The residue to keep your eye on is a glycine. It sits just past the end of a helix in our target, phosphoribosyl-ATP pyrophosphatase from Actinomycetes, and with no side chain, it leaves the backbone there open to a binder.

Here is the target: MSIPVTPREVTRVTPVSPSRGAVPGAIPPRRRPVRHVEFPVVKTFEQLYAELAEKAATRPEGSGTVAQLDAGVHAIGKKIVEEAAEVWMAAEYESDEAAAEEISQLLYHLQVMMVARGLTPDDVYRYL

And here is our starting binder, a nanobody of 112 residues: EVQLVESGGGLVQAGGSLRLSCVASGINPDLKFMAWYRQPPGNERDWVATILGDMTWYADSVKGRFTVSRDNAKNTLYLQMNSLEPEDTATYYCWDFVRNIWGQGTLVTVSS

Computed backbone of the complex, before any changes:
Amino acid sequence: MSIPVTPREVTRVTPVSPSRGAVPGAIPPRRRPVRHVEFPVVKTFEQLYAELAEKAATRPEGSGTVAQLDAGVHAIGKKIVEEAAEVWMAAEYESDEAAAEEISQLLYHLQVMMVARGLTPDDVYRYL
Amino acid sequence: EVQLVESGGGLVQAGGSLRLSCVASGINPDLKFMAWYRQPPGNERDWVATILGDMTWYADSVKGRFTVSRDNAKNTLYLQMNSLEPEDTATYYCWDFVRNIWGQGTLVTVSS
């Protein structure tokens, strides 16, 4: 199972639960219960890029993106190669949904590399 | 190999304005991904503003009063500071994210 486009720790989709009553440990509400709180946030490539660039600028605590940016181009490059292999294996042997999820992870890591190098989507698009 | 030099700091009364400059020199200076930080006396360095391409971000404490901009022809990053408050007193630094290079800083003092 691949990791979603954005790190899970900020967008954890959790059940709405009065966990205090039956199970120890109150679980604070997630973002808020909306009709699709259990679905990942749908983002375009450009929307995701803007989010990652904002994280690089504001450096929120606990951000996996910031941690990867601080680790540098070599570490990011290794993640890109790993995700590319996962895309290949998913396309060969897994469902369309699994392949799409792996592709989304590869796009995320490519964007982390773009931010690390100060490359915008327009910088890349001119070569498409 | 790339160097950053800030200027434009000085003494200003509260409510006043200043424009800081950060001039990049050296081989192939590229100001696409830059930030301003400030260090108040006796305190840690605080983030002020960032520019990446055409996108900008500001700390809550300066939103609406400060504007970051760039002139690529002059290899210069600017910070326009309006409605200055004594709490804005600090040494201001520009930072190149990609190269991880800091300038030497320029002192801004805002008097009551």
């Amino acid at each position: 199972m691949s990791i979603p486009v954005t790190p899970r720790e900020v967008t954890r989709v959790t059940p709405v639960s009065p966990s205090r009553g039956a199970v120890p440990g109150a679980i604070p509400p997630r973002r808020r219960p909306v009709r699709h709180v259990e679905f990942p946030v749908v983002k375009t490539f450009e929307q995701l890029y803007a989010e990652l660039a904002e994280k690089a600028a504001t450096r929120p605590e606990g951000s996996g993106t910031v941690a990867q940016l601080d680790a540098g181009v070599h570490a990011i490059g290794k993640k890109i190669v790993e995700e590319a292999a996962e895309v290949w294996m998913a396309a060969e042997y897994e469902s369309d949904e699994a392949a799409a999820e792996e592709i989304s992870q590869l796009l995320y890591h490519l964007q982390v590399m773009m931010v690390a190098r100060g490359l915008t989507p327009d910088d890349v698009y001119r070569y498409l | 190999e790339v160097q950053l030099v800030e200027s434009g700091g000085g003494l200003v009364q509260a409510g006043g304005s200043l424009r800081l400059s950060c001039v990049a020199s050296g081989i192939n200076p590229d100001l696409k991904f830059m930030a301003w930080y400030r260090q108040p006396p006796g305190n840690e360095r605080d983030w002020v503003a960032t520019i990446l391409g055409d996108m900008t971000w500001y700390a809550d404490s300066v939103k609406g009063r400060f504007t970051v901009s760039r002139d690529n022809a002059k290899n210069t990053l600017y910070l326009q500071m309006n409605s200055l408050e004594p709490e804005d007193t600090a040494t201001y630094y520009c930072w190149d994210f990609v190269r991880n290079i800091w300038g030497q800083g320029t002192l801004v003092t805002v008097s009551s």

Every structure and binding outcome you will see is computed, not measured. Numbering runs sequentially along each chain, with no antibody scheme.

That glycine is Gly118, following the helical Val115, Ala116 and Arg117. Binder Phe33, Phe97 and Val98 rest on this corner. Binder Trp47, Thr50, Met55 and Trp57 cover a second helical stretch, from target Tyr49 to Thr58, and Leu52 spans the two. Each variant is made from the current lead and compared with it, beginning with this design.

We begin with valine 98 to leucine, after which the binder shows a large loss in predicted affinity. Val98, in CDR3, lies against target Arg117, and the variant has no reliable pose. Leucine is also hydrophobic, so the trouble may be its extra length or different branching.

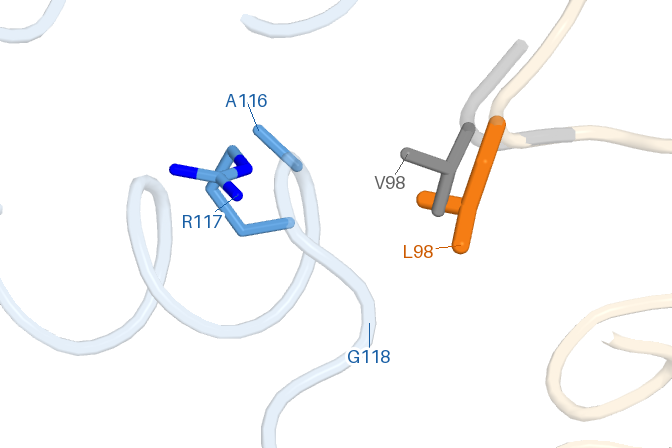
Valine 98 to leucine beside target Ala116, Arg117 and Gly118, with the old side chain gray, the new one orange and the target blue. Dashes in these pictures mark polar contacts in a single prediction; the text follows the consensus of the predictions, so the two can differ.

Aspartate 30 to glutamate makes for an essentially unchanged binder in the prediction. Neither acid holds a steady target contact from this CDR1 position, which probably explains the tolerance. Elsewhere, binder Phe33 picks up target Ala56, and binder Lys32 loses its salt bridge to target Asp123. We keep the aspartate.

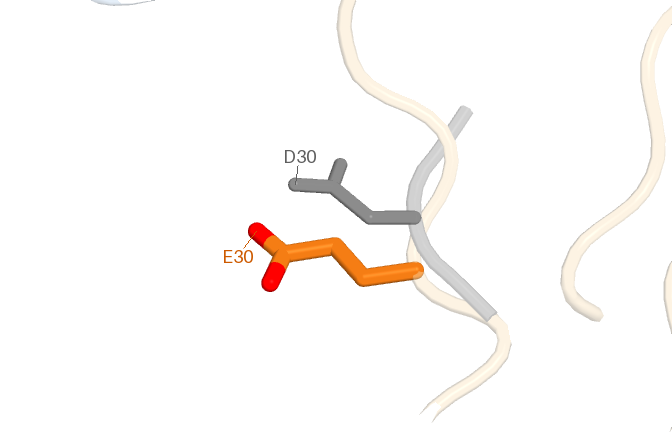
Aspartate 30 to glutamate, with no target residue near enough to draw.

With valine 98 to threonine in place, predicted binding is weaker than for the current lead. Threonine has valine's shape but swaps a methyl for a hydroxyl. No pose is trustworthy, though I suspect the contact with target Arg117 favors nonpolar surface.

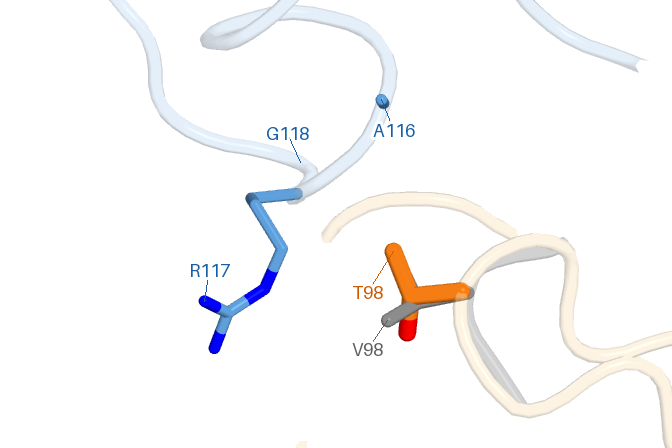
Valine 98 to threonine near target Ala116, Arg117 and Gly118.

The model says methionine 55 to isoleucine greatly weakens the interface. Met55, in CDR2, lies on target Tyr49 and Ala50, and the variant finds no dependable placement. A flexible, unbranched chain may settle against that ring in a way isoleucine cannot.

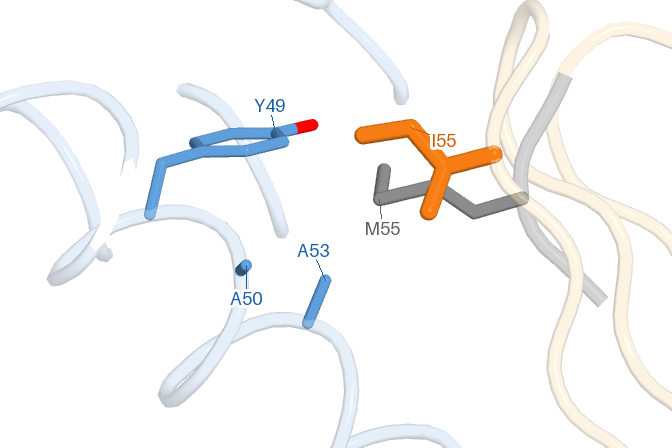
Methionine 55 to isoleucine with target Tyr49, Ala50 and Ala53.

After leucine 52 to threonine, predicted affinity falls steeply. Leu52, also in CDR2, touches both target Ala53 and Gly118. The variant's pose is uncertain, but a shorter, more polar side chain would plausibly cover that surface poorly.

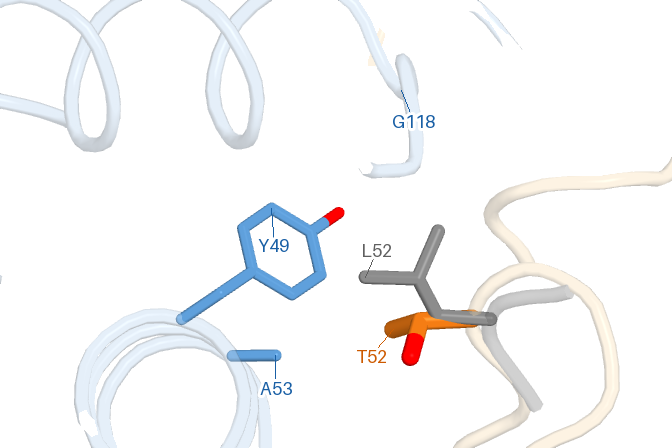
Leucine 52 to threonine, overlaid on the earlier pose, with target Tyr49, Ala53 and Gly118.

Valine 98 to aspartate makes for a much worse predicted binder. You might expect an acid to pair with target Arg117, but no convincing complex emerges. Valine may be using the arginine's hydrocarbon stem, where a charge would be costly to bury.

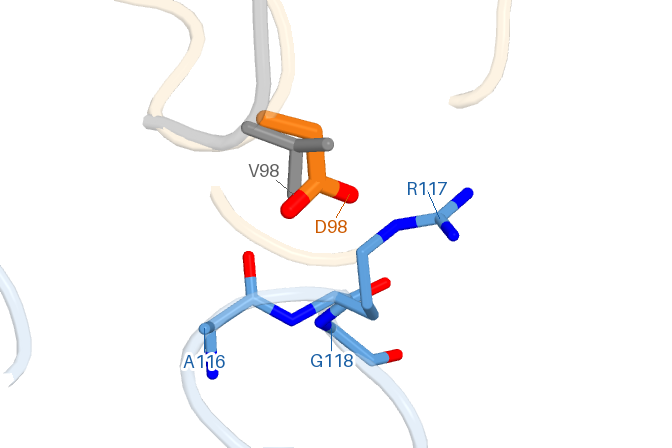
Valine 98 to aspartate, overlaid on the earlier pose, with target Ala116, Arg117 and Gly118.

With phenylalanine 33 to tryptophan in place, computed binding is far weaker. Phe33, in CDR1, sits on target Val115 and Gly118. The variant cannot be placed with confidence, and my inference is that a double ring is too bulky so near the target's backbone.

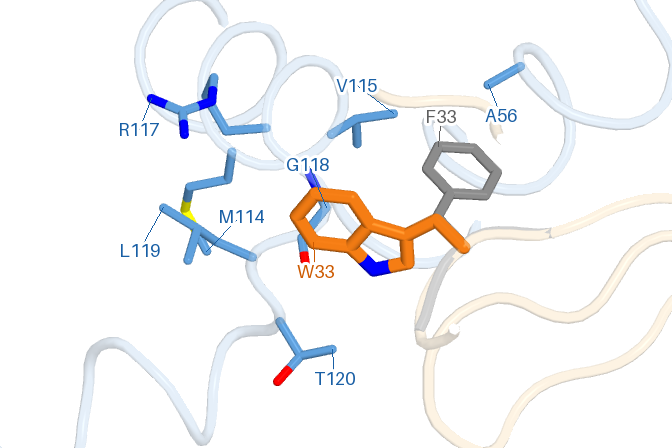
Phenylalanine 33 to tryptophan, overlaid on the earlier pose, among target residues including Ala56, Val115 and Gly118.

The model says valine 98 to tyrosine severely weakens the interface. Aromatic rings can stack on arginine, yet nothing reliable replaces valine's contact with target Arg117. This spot seems to suit something compact.

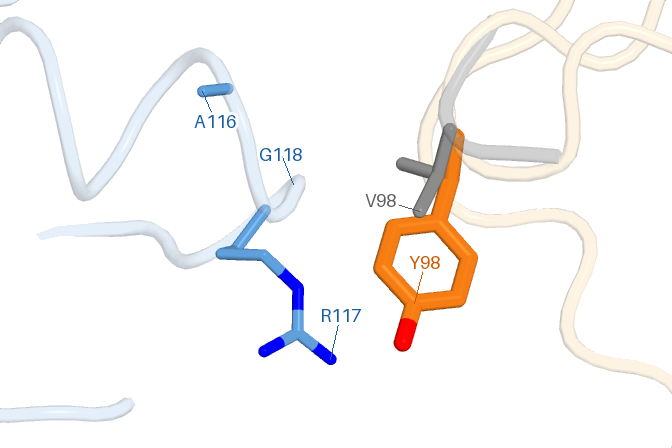
Valine 98 to tyrosine, overlaid on the earlier pose, with target Ala116, Arg117 and Gly118.

After tryptophan 57 to leucine, the binder suffers a large predicted loss in affinity. Trp57, in CDR2, lies across target Ala53, Glu54 and Ala57. Alanines leave a helix face fairly flat, which suits a broad ring. Leucine yields no clear pose and presumably covers too little.

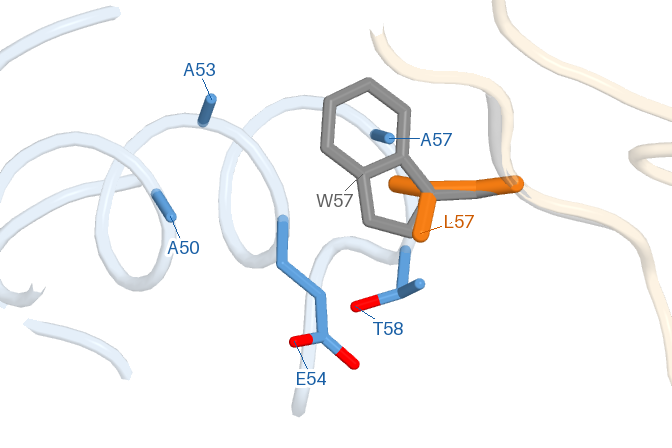
Tryptophan 57 to leucine, overlaid on the earlier pose, with target residues including Ala53, Glu54 and Ala57.

Phenylalanine 97 to glutamine makes for a far better predicted binder. The CDR3 ring rested on target Ala116, whereas glutamine only grazes target Ala56, and the pose shifts. Binder Phe33 trades target Gly118 for Ala56, while binder Lys32 gives up Asp123 and settles on Gly118. Glutamine's own contact hardly explains the gain; perhaps removing the ring lets the whole nanobody seat better. This variant becomes the current lead.

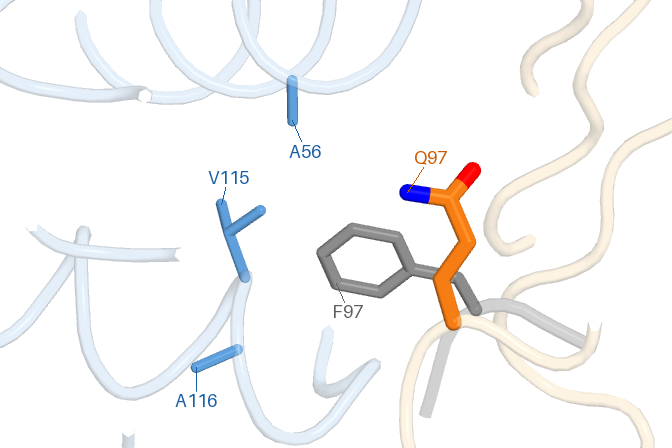
Phenylalanine 97 to glutamine with target Ala56, Val115 and Ala116.

With threonine 50 to methionine in place, predicted binding is much weaker than for the current lead. Thr50, in CDR2, meets target Ala57. The variant lacks a credible pose, possibly because a long side chain has no room against that helix.

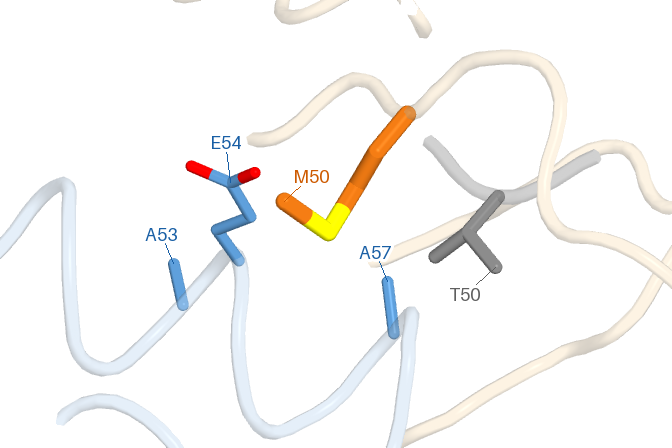
Threonine 50 to methionine facing target Ala53, Glu54 and Ala57.

The model says methionine 55 to leucine weakens the interface. In the current lead, Met55 rests on target Tyr49 and Ala53. Leucine only brushes Ala53, and the pose moves. As with isoleucine, a branched chain seems a poor substitute for methionine's reach.

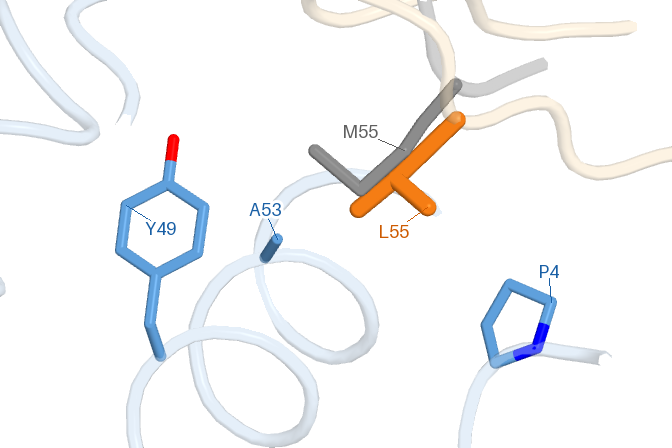
Methionine 55 to leucine with target Pro4, Tyr49 and Ala53.

After glycine 53 to leucine, expected affinity drops sharply. The binder's Gly53, in CDR2, just skims target Thr120. Leucine leaves the pose unresolved. It may crowd the target, or the loop may need a backbone shape that glycine adopts most easily.

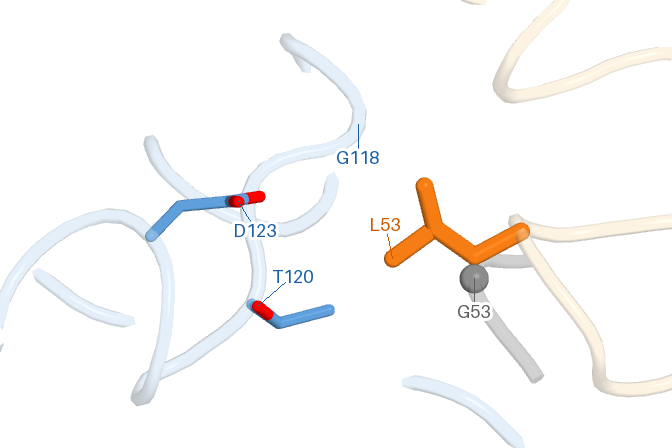
Glycine 53 to leucine near target Gly118, Thr120 and Asp123.

Phenylalanine 33 to leucine makes for a better binder in the prediction. The ring pressed on target Ala56 and Val115, and leucine touches these and Gly118 only lightly. The pose shifts, and framework Trp47 gains a hydrogen bond to the backbone of target Ala57. Together with the tryptophan result, this suggests that less bulk here lets other residues fit better. We carry this edit forward alongside Gln97.

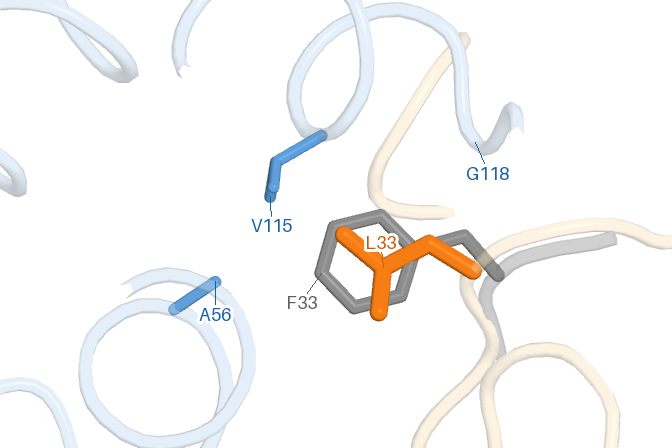
Phenylalanine 33 to leucine with target Ala56, Val115 and Gly118.

With glycine 53 to asparagine in place, modelled binding is weaker than for the current lead. Asparagine makes fuller contact with target Thr120, so the contacts alone do not explain the loss. Both replacements point toward a need for glycine's small size or backbone freedom.

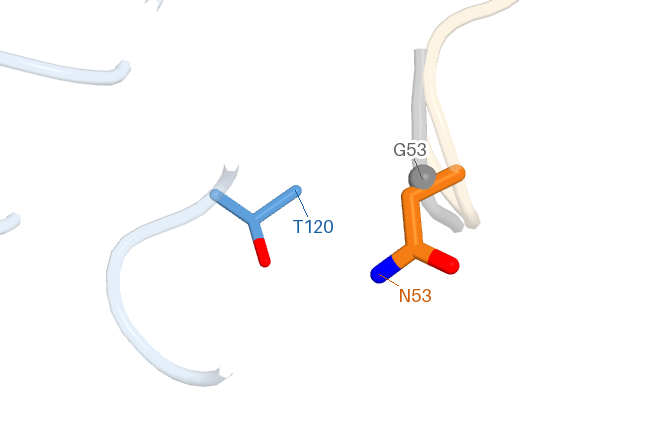
Glycine 53 to asparagine beside target Thr120.

The model says glutamine 97 to arginine weakens the interface. In the current lead, Gln97 hydrogen-bonds to the backbone of target Ala56. Arginine instead reaches target Leu69 and forms a salt bridge with Asp70, but comes close to the positive Arg59. Binder Trp47 also loses its hydrogen bond, and binder Trp95 its contact with Arg59. The new salt bridge apparently cannot pay for all that.

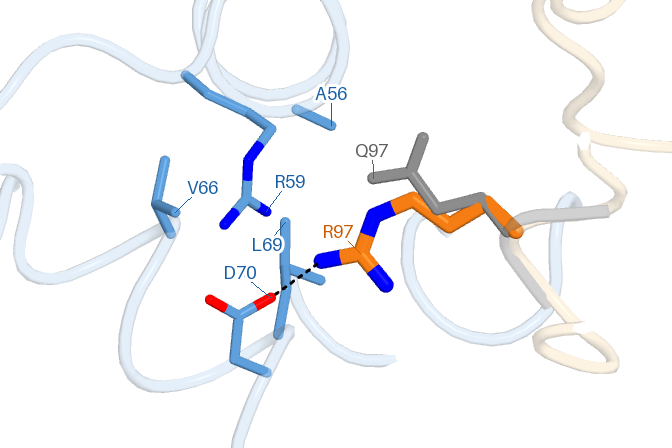
Glutamine 97 to arginine among target Ala56, Arg59, Val66, Leu69 and Asp70.

After lysine 32 to serine, the binder shows a loss in predicted affinity. Lys32, in CDR1, lies on target Gly118, near the like charge of Arg117. Serine removes that charge, keeps the contact and adds a hydrogen bond to the Gly118 backbone, while binder Leu52 regains target Ala53. It all sounds favorable, and the contacts leave this loss unexplained.

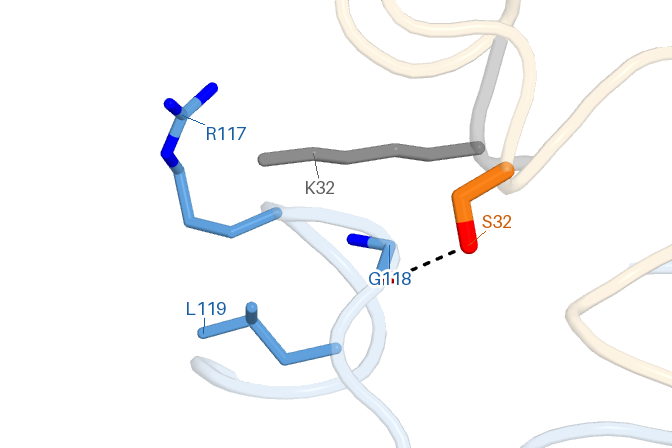
Lysine 32 to serine with target Arg117, Gly118 and Leu119.

Valine 98 to methionine makes for a much poorer predicted binder. Valine's firm contact with target Arg117 gives way to glancing ones with Ala116, Arg117 and Gly118, and binder Lys32 is no longer close to Arg117. Again, a compact nonpolar group seems to fit best.

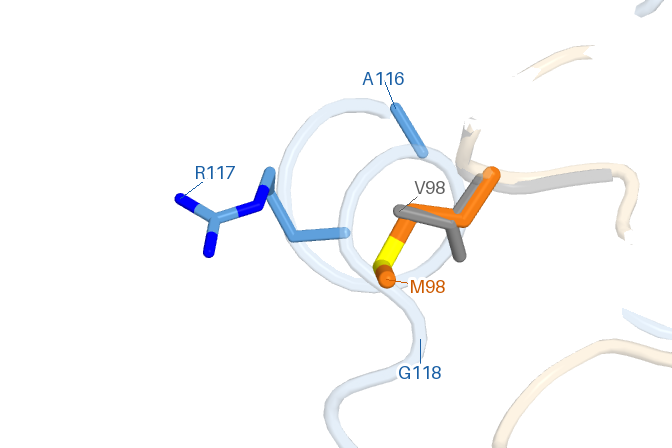
Valine 98 to methionine with target Ala116, Arg117 and Gly118.

With leucine 52 to glutamate in place, computed binding is far weaker. Leu52 covers target Gly118 in the current lead, and the variant has no reliable pose. As with threonine, a polar group is probably a poor replacement for that hydrophobic cover.

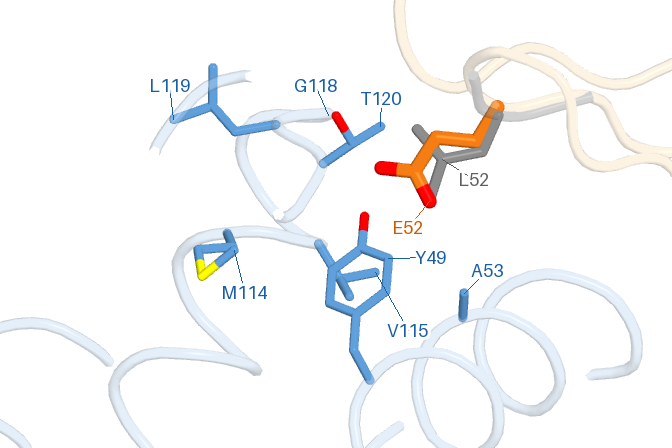
Leucine 52 to glutamate, overlaid on the earlier pose, with target residues including Tyr49, Ala53 and Gly118.

So the best design overall carries two edits, phenylalanine 97 to glutamine and phenylalanine 33 to leucine. Its interface is modelled with confidence, and it is predicted to bind far better than the starting nanobody.

Here is its sequence: EVQLVESGGGLVQAGGSLRLSCVASGINPDLKLMAWYRQPPGNERDWVATILGDMTWYADSVKGRFTVSRDNAKNTLYLQMNSLEPEDTATYYCWDQVRNIWGQGTLVTVSS

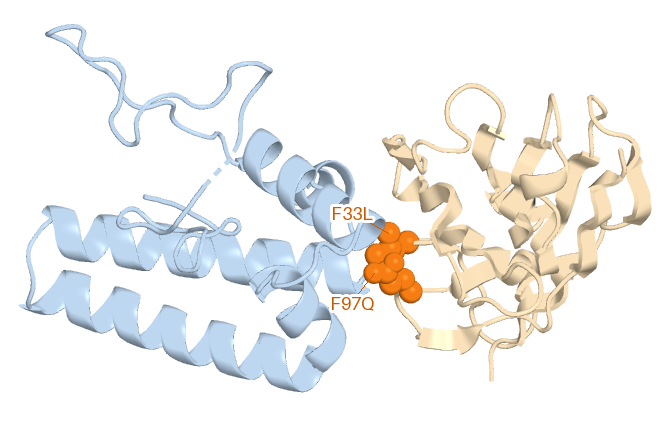
The final complex, with the target pale blue, the binder pale orange and the side chains changed from the start as orange spheres.

What does this target want? Along the helix from Tyr49 to Thr58, the predictions favor a flexible methionine at binder position 55, a broad tryptophan at 57 and a small threonine at 50. Binder Trp47 and Gln97 hydrogen-bond to the backbone of target Ala57 and Ala56, respectively, and binder Trp95 rests on target Arg59, though neither of these tryptophans was varied. Around target Arg117 and Gly118, the predictions favor a compact valine at binder position 98, a hydrophobic leucine at 52, lysine over serine at 32, and glycine at 53.

They favor avoiding aromatic bulk at binder positions 33 and 97, where leucine and neutral glutamine do better, along with branched chains at 55, polar groups at 52, and longer or polar side chains at 98. And they counsel against chasing one extra salt bridge or hydrogen bond, since how the whole nanobody sits on this site appears to matter more.